# Designing a minibinder for a VapC45 PIN-like protein

The target is the VapC45 PIN like domain-containing protein from Pseudonocardiaceae.

Target sequence: MKNLPSSPKNTESASKPSEPPHACSWAAPPEFYLDENAVTRSVRRFLTNLGYTCHTPPEVFGTRAESLGAADTEWLGRIAGTGWVVLNRDAKIMERPDELAAYRSAKVHMFYLPGEATRDLLLHLVETNLTNIITLSADRTPDVWKITRHGVERFVVRKRRR

Starting binder: MSPEERERLLRYMRELLEESERRFEEYKKYGDPKSVEILRKSIKFLRKRVDSAPFVHDDKILLQIAKGGEEILNWLKAN

Structure prediction before any mutation:
Amino acid sequence: MKNLPSSPKNTESASKPSEPPHACSWAAPPEFYLDENAVTRSVRRFLTNLGYTCHTPPEVFGTRAESLGAADTEWLGRIAGTGWVVLNRDAKIMERPDELAAYRSAKVHMFYLPGEATRDLLLHLVETNLTNIITLSADRTPDVWKITRHGVERFVVRKRRR
Amino acid sequence: MSPEERERLLRYMRELLEESERRFEEYKKYGDPKSVEILRKSIKFLRKRVDSAPFVHDDKILLQIAKGGEEILNWLKAN
């Protein structure tokens, strides 16, 4: 009896008919990482109210004080290997060589919200694109995406000297 | 979707949750521990989403909540 791959990605994976649906048949729900100062408490609350786990800088640094002013390389290092889905704002990480290297080592999915968006627009963009975020983050290969009024698009990384 | 369709969908997902919870209480009496644990987590997740649904504006999310509830309830009905 050959095992079928037990894919965590979607409901189309072969699973035994006698098992009940998992908590997210949906597989294991993605877990998010986000900084409330960047993407707001409203976004975090929206996600946690829908049952998703959201990790934050105070959590990964131990205290809020230790998390304040942390460099992007520092928090990327702390979440490396988690597989978490990062919601962030303003894509400067992708322009700076040390930070881009830290991102690539972290192996996390990255979704950028617009840097100039109002609080209400940020929440709206997350809500209307959540299904796409979840679908894209199910891919085993992490990638970088931007969320716009037109949907979710692959982020094109361009190298620049800084 | 229309406001009337949305109202029907919100009621429907609540009914799915409540019936699933009722059937789960019976299933716990004879179900194997692995299935009981999977269901407990799935229904807990469903409850959070159903409770949040009145505040969700996106139709795709609402339809997915209902689909998840249907999957759980259909399984409980068959087992």

Every structure and every verdict on binding here comes from computation, not from experiment.

## Helix 2 and the loop after it

What does K48Y/R49Y/Q64I do to the starting binder? The modelled interface deteriorates sharply. In helix 2, K48 originally rests on target G51, and R49 lies against target L50 while hydrogen-bonding to Y52. Helix 3's Q64 only grazes the target. The variant has no reliable pose, perhaps because adjacent tyrosines crowd this patch.

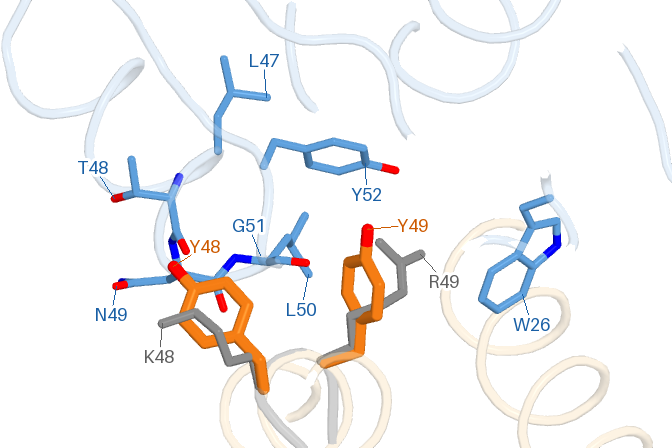
R49Y and K48Y on the earlier pose near target L50, G51 and Y52, with old side chains gray, new ones orange and target residues blue. In every panel, a dashed line is a polar contact in that particular model; a bond that most other predictions lack is treated as absent in the text.

How does S52T/E71V fare? Again the modelled interface deteriorates greatly, and no dependable pose emerges. Binder S52 donates a hydrogen bond to the backbone of target N49, whereas helix 3's E71 is peripheral. Threonine keeps the hydroxyl, but its extra methyl may fit poorly.

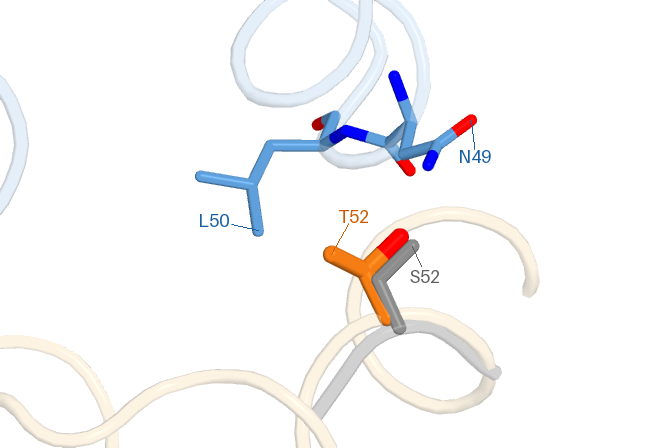
S52T on the earlier pose, beside target N49 and L50.

What about K34Y/R49W? The modelled interface deteriorates badly. Binder K34, in helix 2, has no lasting contact to lose, so suspicion falls on the rigid tryptophan replacing R49 beside target L50 and Y52. Without a credible pose, that remains an inference.

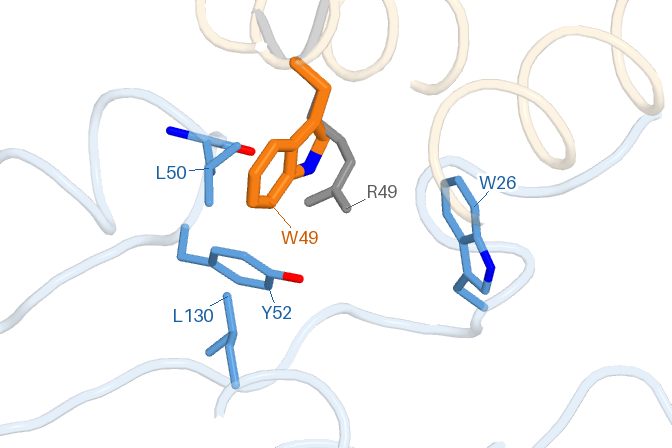
R49W on the earlier pose, near target W26, L50 and Y52.

What follows from F45R/H57R/G68Q? The modelled interface deteriorates severely, leaving the binder's placement uncertain. Its F45 sits against target W26, P29, G51 and Y52, a largely nonpolar patch that probably disfavors a charge. The mutations at loop residue H57 and at G68, which skims target W26 from helix 3, may also contribute.

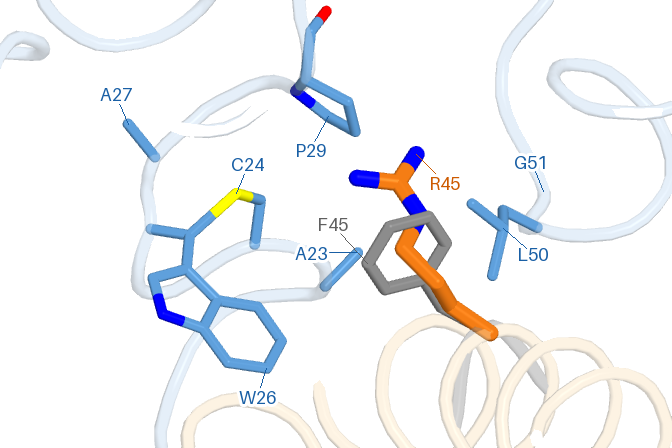
F45R on the earlier pose, near target W26, P29 and G51.

And S35V/H57R? The modelled interface deteriorates steeply, with no trustworthy pose. Binder S35 touches target P20 from helix 2, and H57 hydrogen-bonds to target E127 through its backbone. Arginine could in principle keep that bond, so the contacts do not explain the loss.

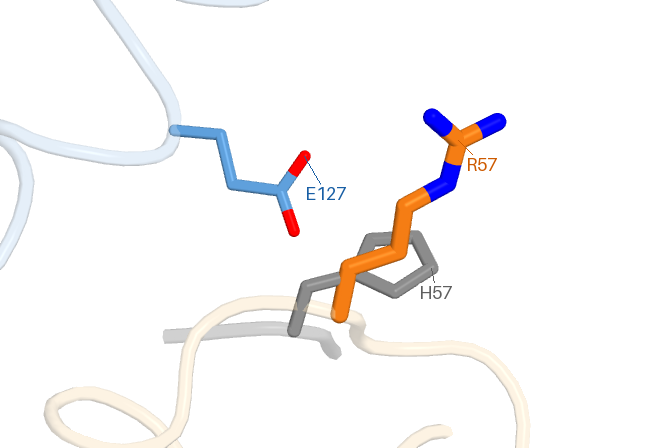
H57R beside target E127.

Where does R49A/K60M lead? To a large deterioration of the modelled interface, again without a settled pose. Alanine cannot reproduce R49's reach to target L50 and Y52, though replacing K60, which brushes target T128 and T131 from helix 3, may matter too. The starting binder remains the working design.

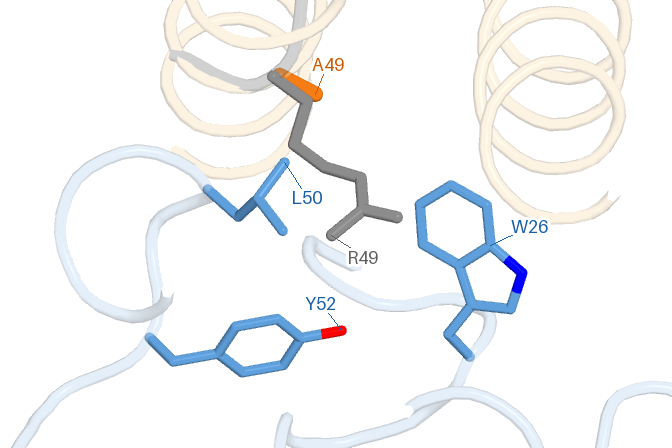
R49A on the earlier pose, near target W26, L50 and Y52.

## Around target T131, L50 and E127

What happens with F24Y/Q64N? The modelled interface improves, and this variant becomes the working design. Position 24, in helix 1, holds no steady target contact before or after, and N64 gives up Q64's faint contact with target W26 and T131. Binder E71 now meets target S25, but the contacts offer no clear reason for the gain.

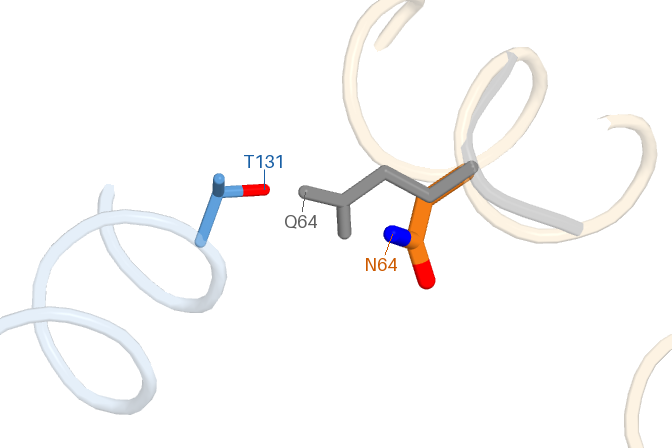
Q64N beside target T131.

How does R49Q/D58A change things? The modelled interface improves greatly, and both mutations are carried forward. Where R49 leaned on target L50, Q49 hydrogen-bonds to its backbone. Loop residue A58 keeps D58's backbone bond and packing with target E127 while removing a negative charge beside that glutamate. Either the new bond or reduced repulsion could account for the gain.

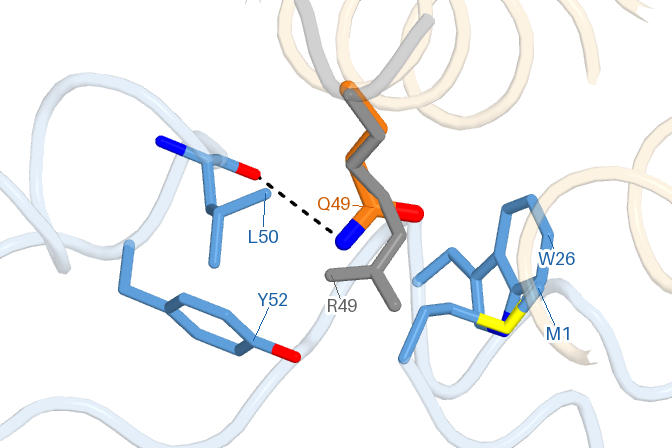
R49Q near target W26, L50 and Y52.

What is the effect of Q49N/I61L? The modelled interface deteriorates. Binder N49 still bonds to the target's L50 backbone, but in helix 3, L61 touches only target L130, where I61 also reached E127. The pose shifts, and binder S52, K60 and W75 lose contacts while I38 and A58 gain some. Side-chain length and branching seem to matter even between close relatives.

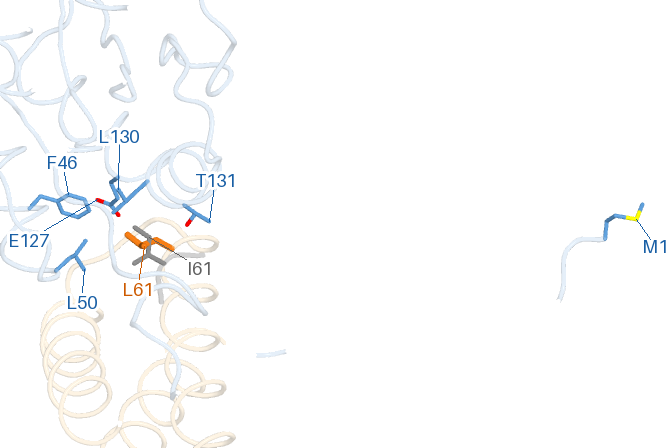
I61L near target F46, E127 and L130.

## Helix 2 along target P20 to P29

What does L39N/V56A bring? The modelled interface deteriorates heavily. Binder L39 rests on target P20, whereas N39 bonds to the backbone of target W26 and A27 in a different pose. Loop position 56 loses its light touch on target F46, L50 and E127. The new hydrogen bonds apparently cannot replace the original nonpolar fit.

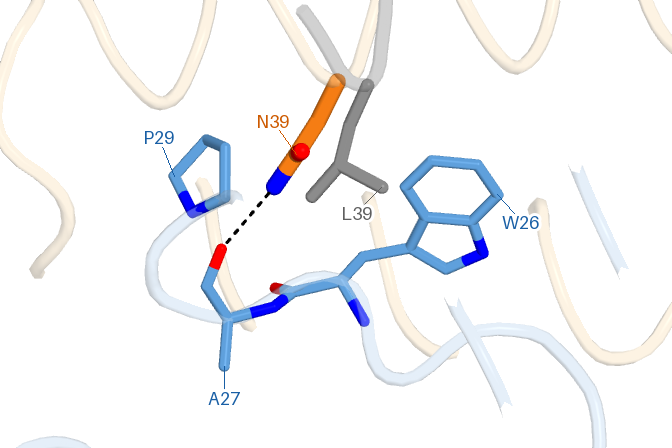
L39N near target W26, A27 and P29, with the old binder laid onto the new pose.

How about F45I/K60T/G69D? The modelled interface deteriorates drastically, and no convincing pose remains. Isoleucine lacks the broad ring that F45 lays against target W26 and Y52. In helix 3, the variant also replaces K60, now resting on target T131, and puts a charge at position 69, near target W26. Any of these could be responsible.

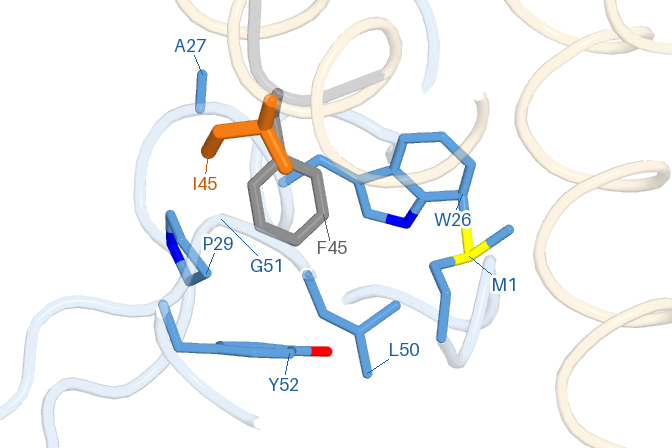
F45I on the earlier pose, near target W26, P29, G51 and Y52.

What comes of S42N/F45Y/L46Y? A large deterioration of the modelled interface, with a shifted pose. Binder N42 bonds to the backbone of target P21 and H22, where S42 bonded to A23. Y45 trades target W26 for A23, and Y46 loses L46's contact with W26. Uncovering that tryptophan is a plausible cost.

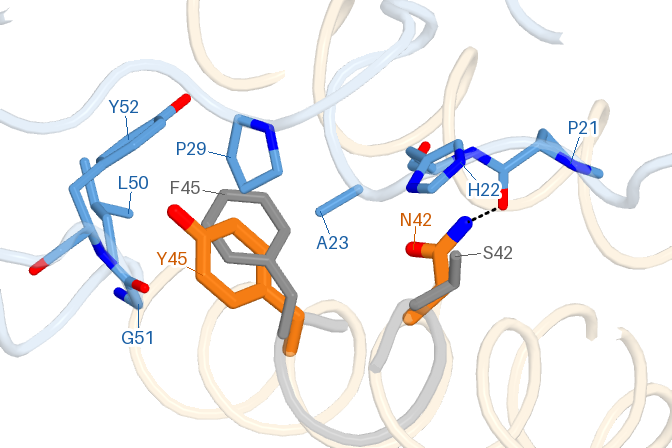
F45Y and S42N near target P21, H22, A23, P29 and Y52.

## Helix 3 and its neighbors

What does K34R/K60S/N64F do? The modelled interface improves, giving a new working design. R34 preserves the salt bridge that K34 by now makes with target E19, and S60 largely withdraws from target T131. F64 exchanges the hydrogen bond N64 has formed with T131 for packing against target W26, T131 and I134, and binder Q49 also reaches W26. The added nonpolar coverage is the likeliest benefit, although no variant isolates it.

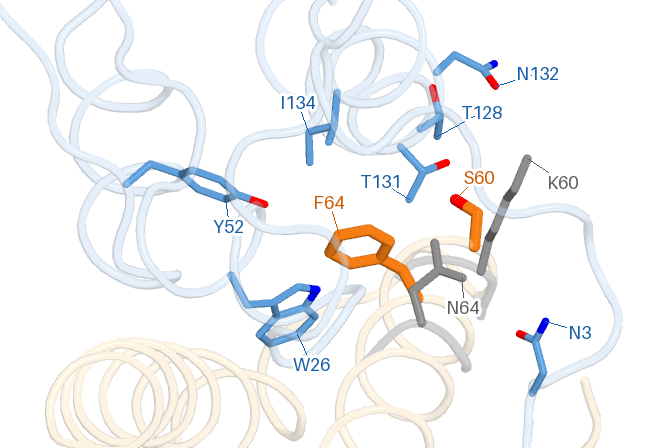
N64F and K60S near target W26, T128, T131 and I134.

What is the result of F64P/I65M? The modelled interface deteriorates markedly. P64 keeps only a trace of contact with target T131, and proline tends to disrupt helices. M65 reaches target L50, where I65 skimmed W26, but binder K41 and S42 lose packing on target A27, A23 and W26.

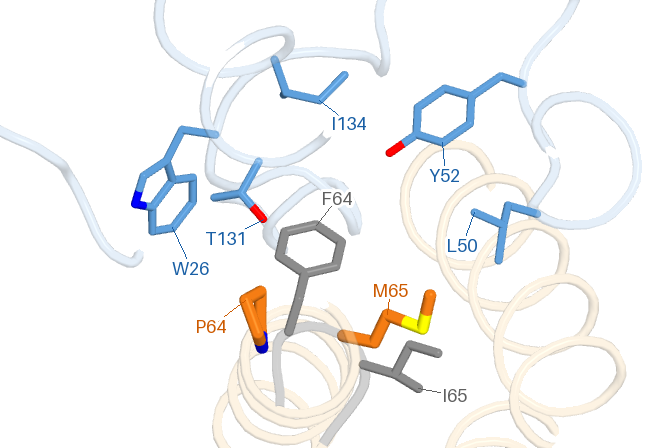
F64P and I65M near target W26, L50, T131 and I134.

And K48V/I61P? The modelled interface deteriorates strongly, with no reliable pose. The variant replaces K48, which lies against target G51, and I61, which now contacts target F46, E127 and L130. Proline probably sacrifices that packing and may distort helix 3.

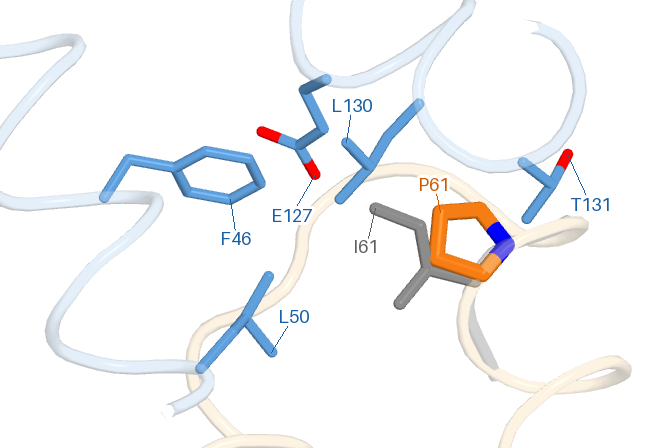
I61P on the earlier pose, near target F46, E127 and L130.

How does Q49N/I65N turn out? The modelled interface deteriorates greatly, and the pose is unresolved. Asparagine may be too short to match Q49's combination of packing on target W26 and bonding to the L50 backbone. N65 also brings a polar group near W26, where isoleucine sat.

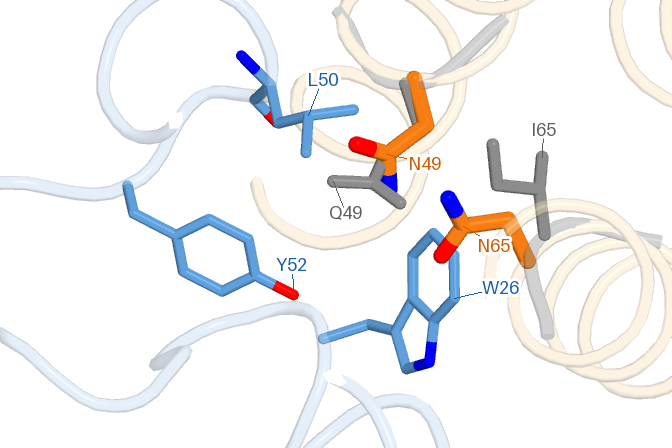
Q49N and I65N on the earlier pose, near target W26, L50 and Y52.

## The whole interface

The best design carries F24Y/K34R/R49Q/D58A/K60S/Q64F. Its modelled interface is much better than the starting one and is predicted with confidence.

Final binder: MSPEERERLLRYMRELLEESERRYEEYKKYGDPRSVEILRKSIKFLRKQVDSAPFVHADSILLFIAKGGEEILNWLKAN

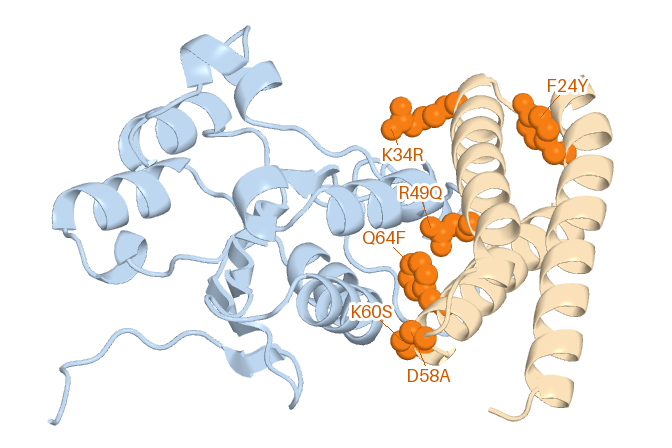
The final complex, with the target pale blue, the binder pale orange and side chains that differ from the start as orange spheres.

The predictions favor nonpolar side chains around target W26, supplied by binder F45, L46 and F64. Binder I61 covers target F46 and L130, while I38, L39 and W75 gather around target P20.

Polar contacts frame this core. The models favor glutamine at binder position 49 and serines at 42 and 52, all bonding to target backbone, and they retain a positive residue at 34 opposite target E19. The binder's loop holds target E127 through the backbones of H57 and A58, with position 58 small and uncharged.

Since every variant combines mutations, the warnings are tentative. The predictions argue against aromatic or shorter residues at binder position 49, replacing F45, arginine at 57, proline at 61 or 64, and asparagine in place of L39 or I65.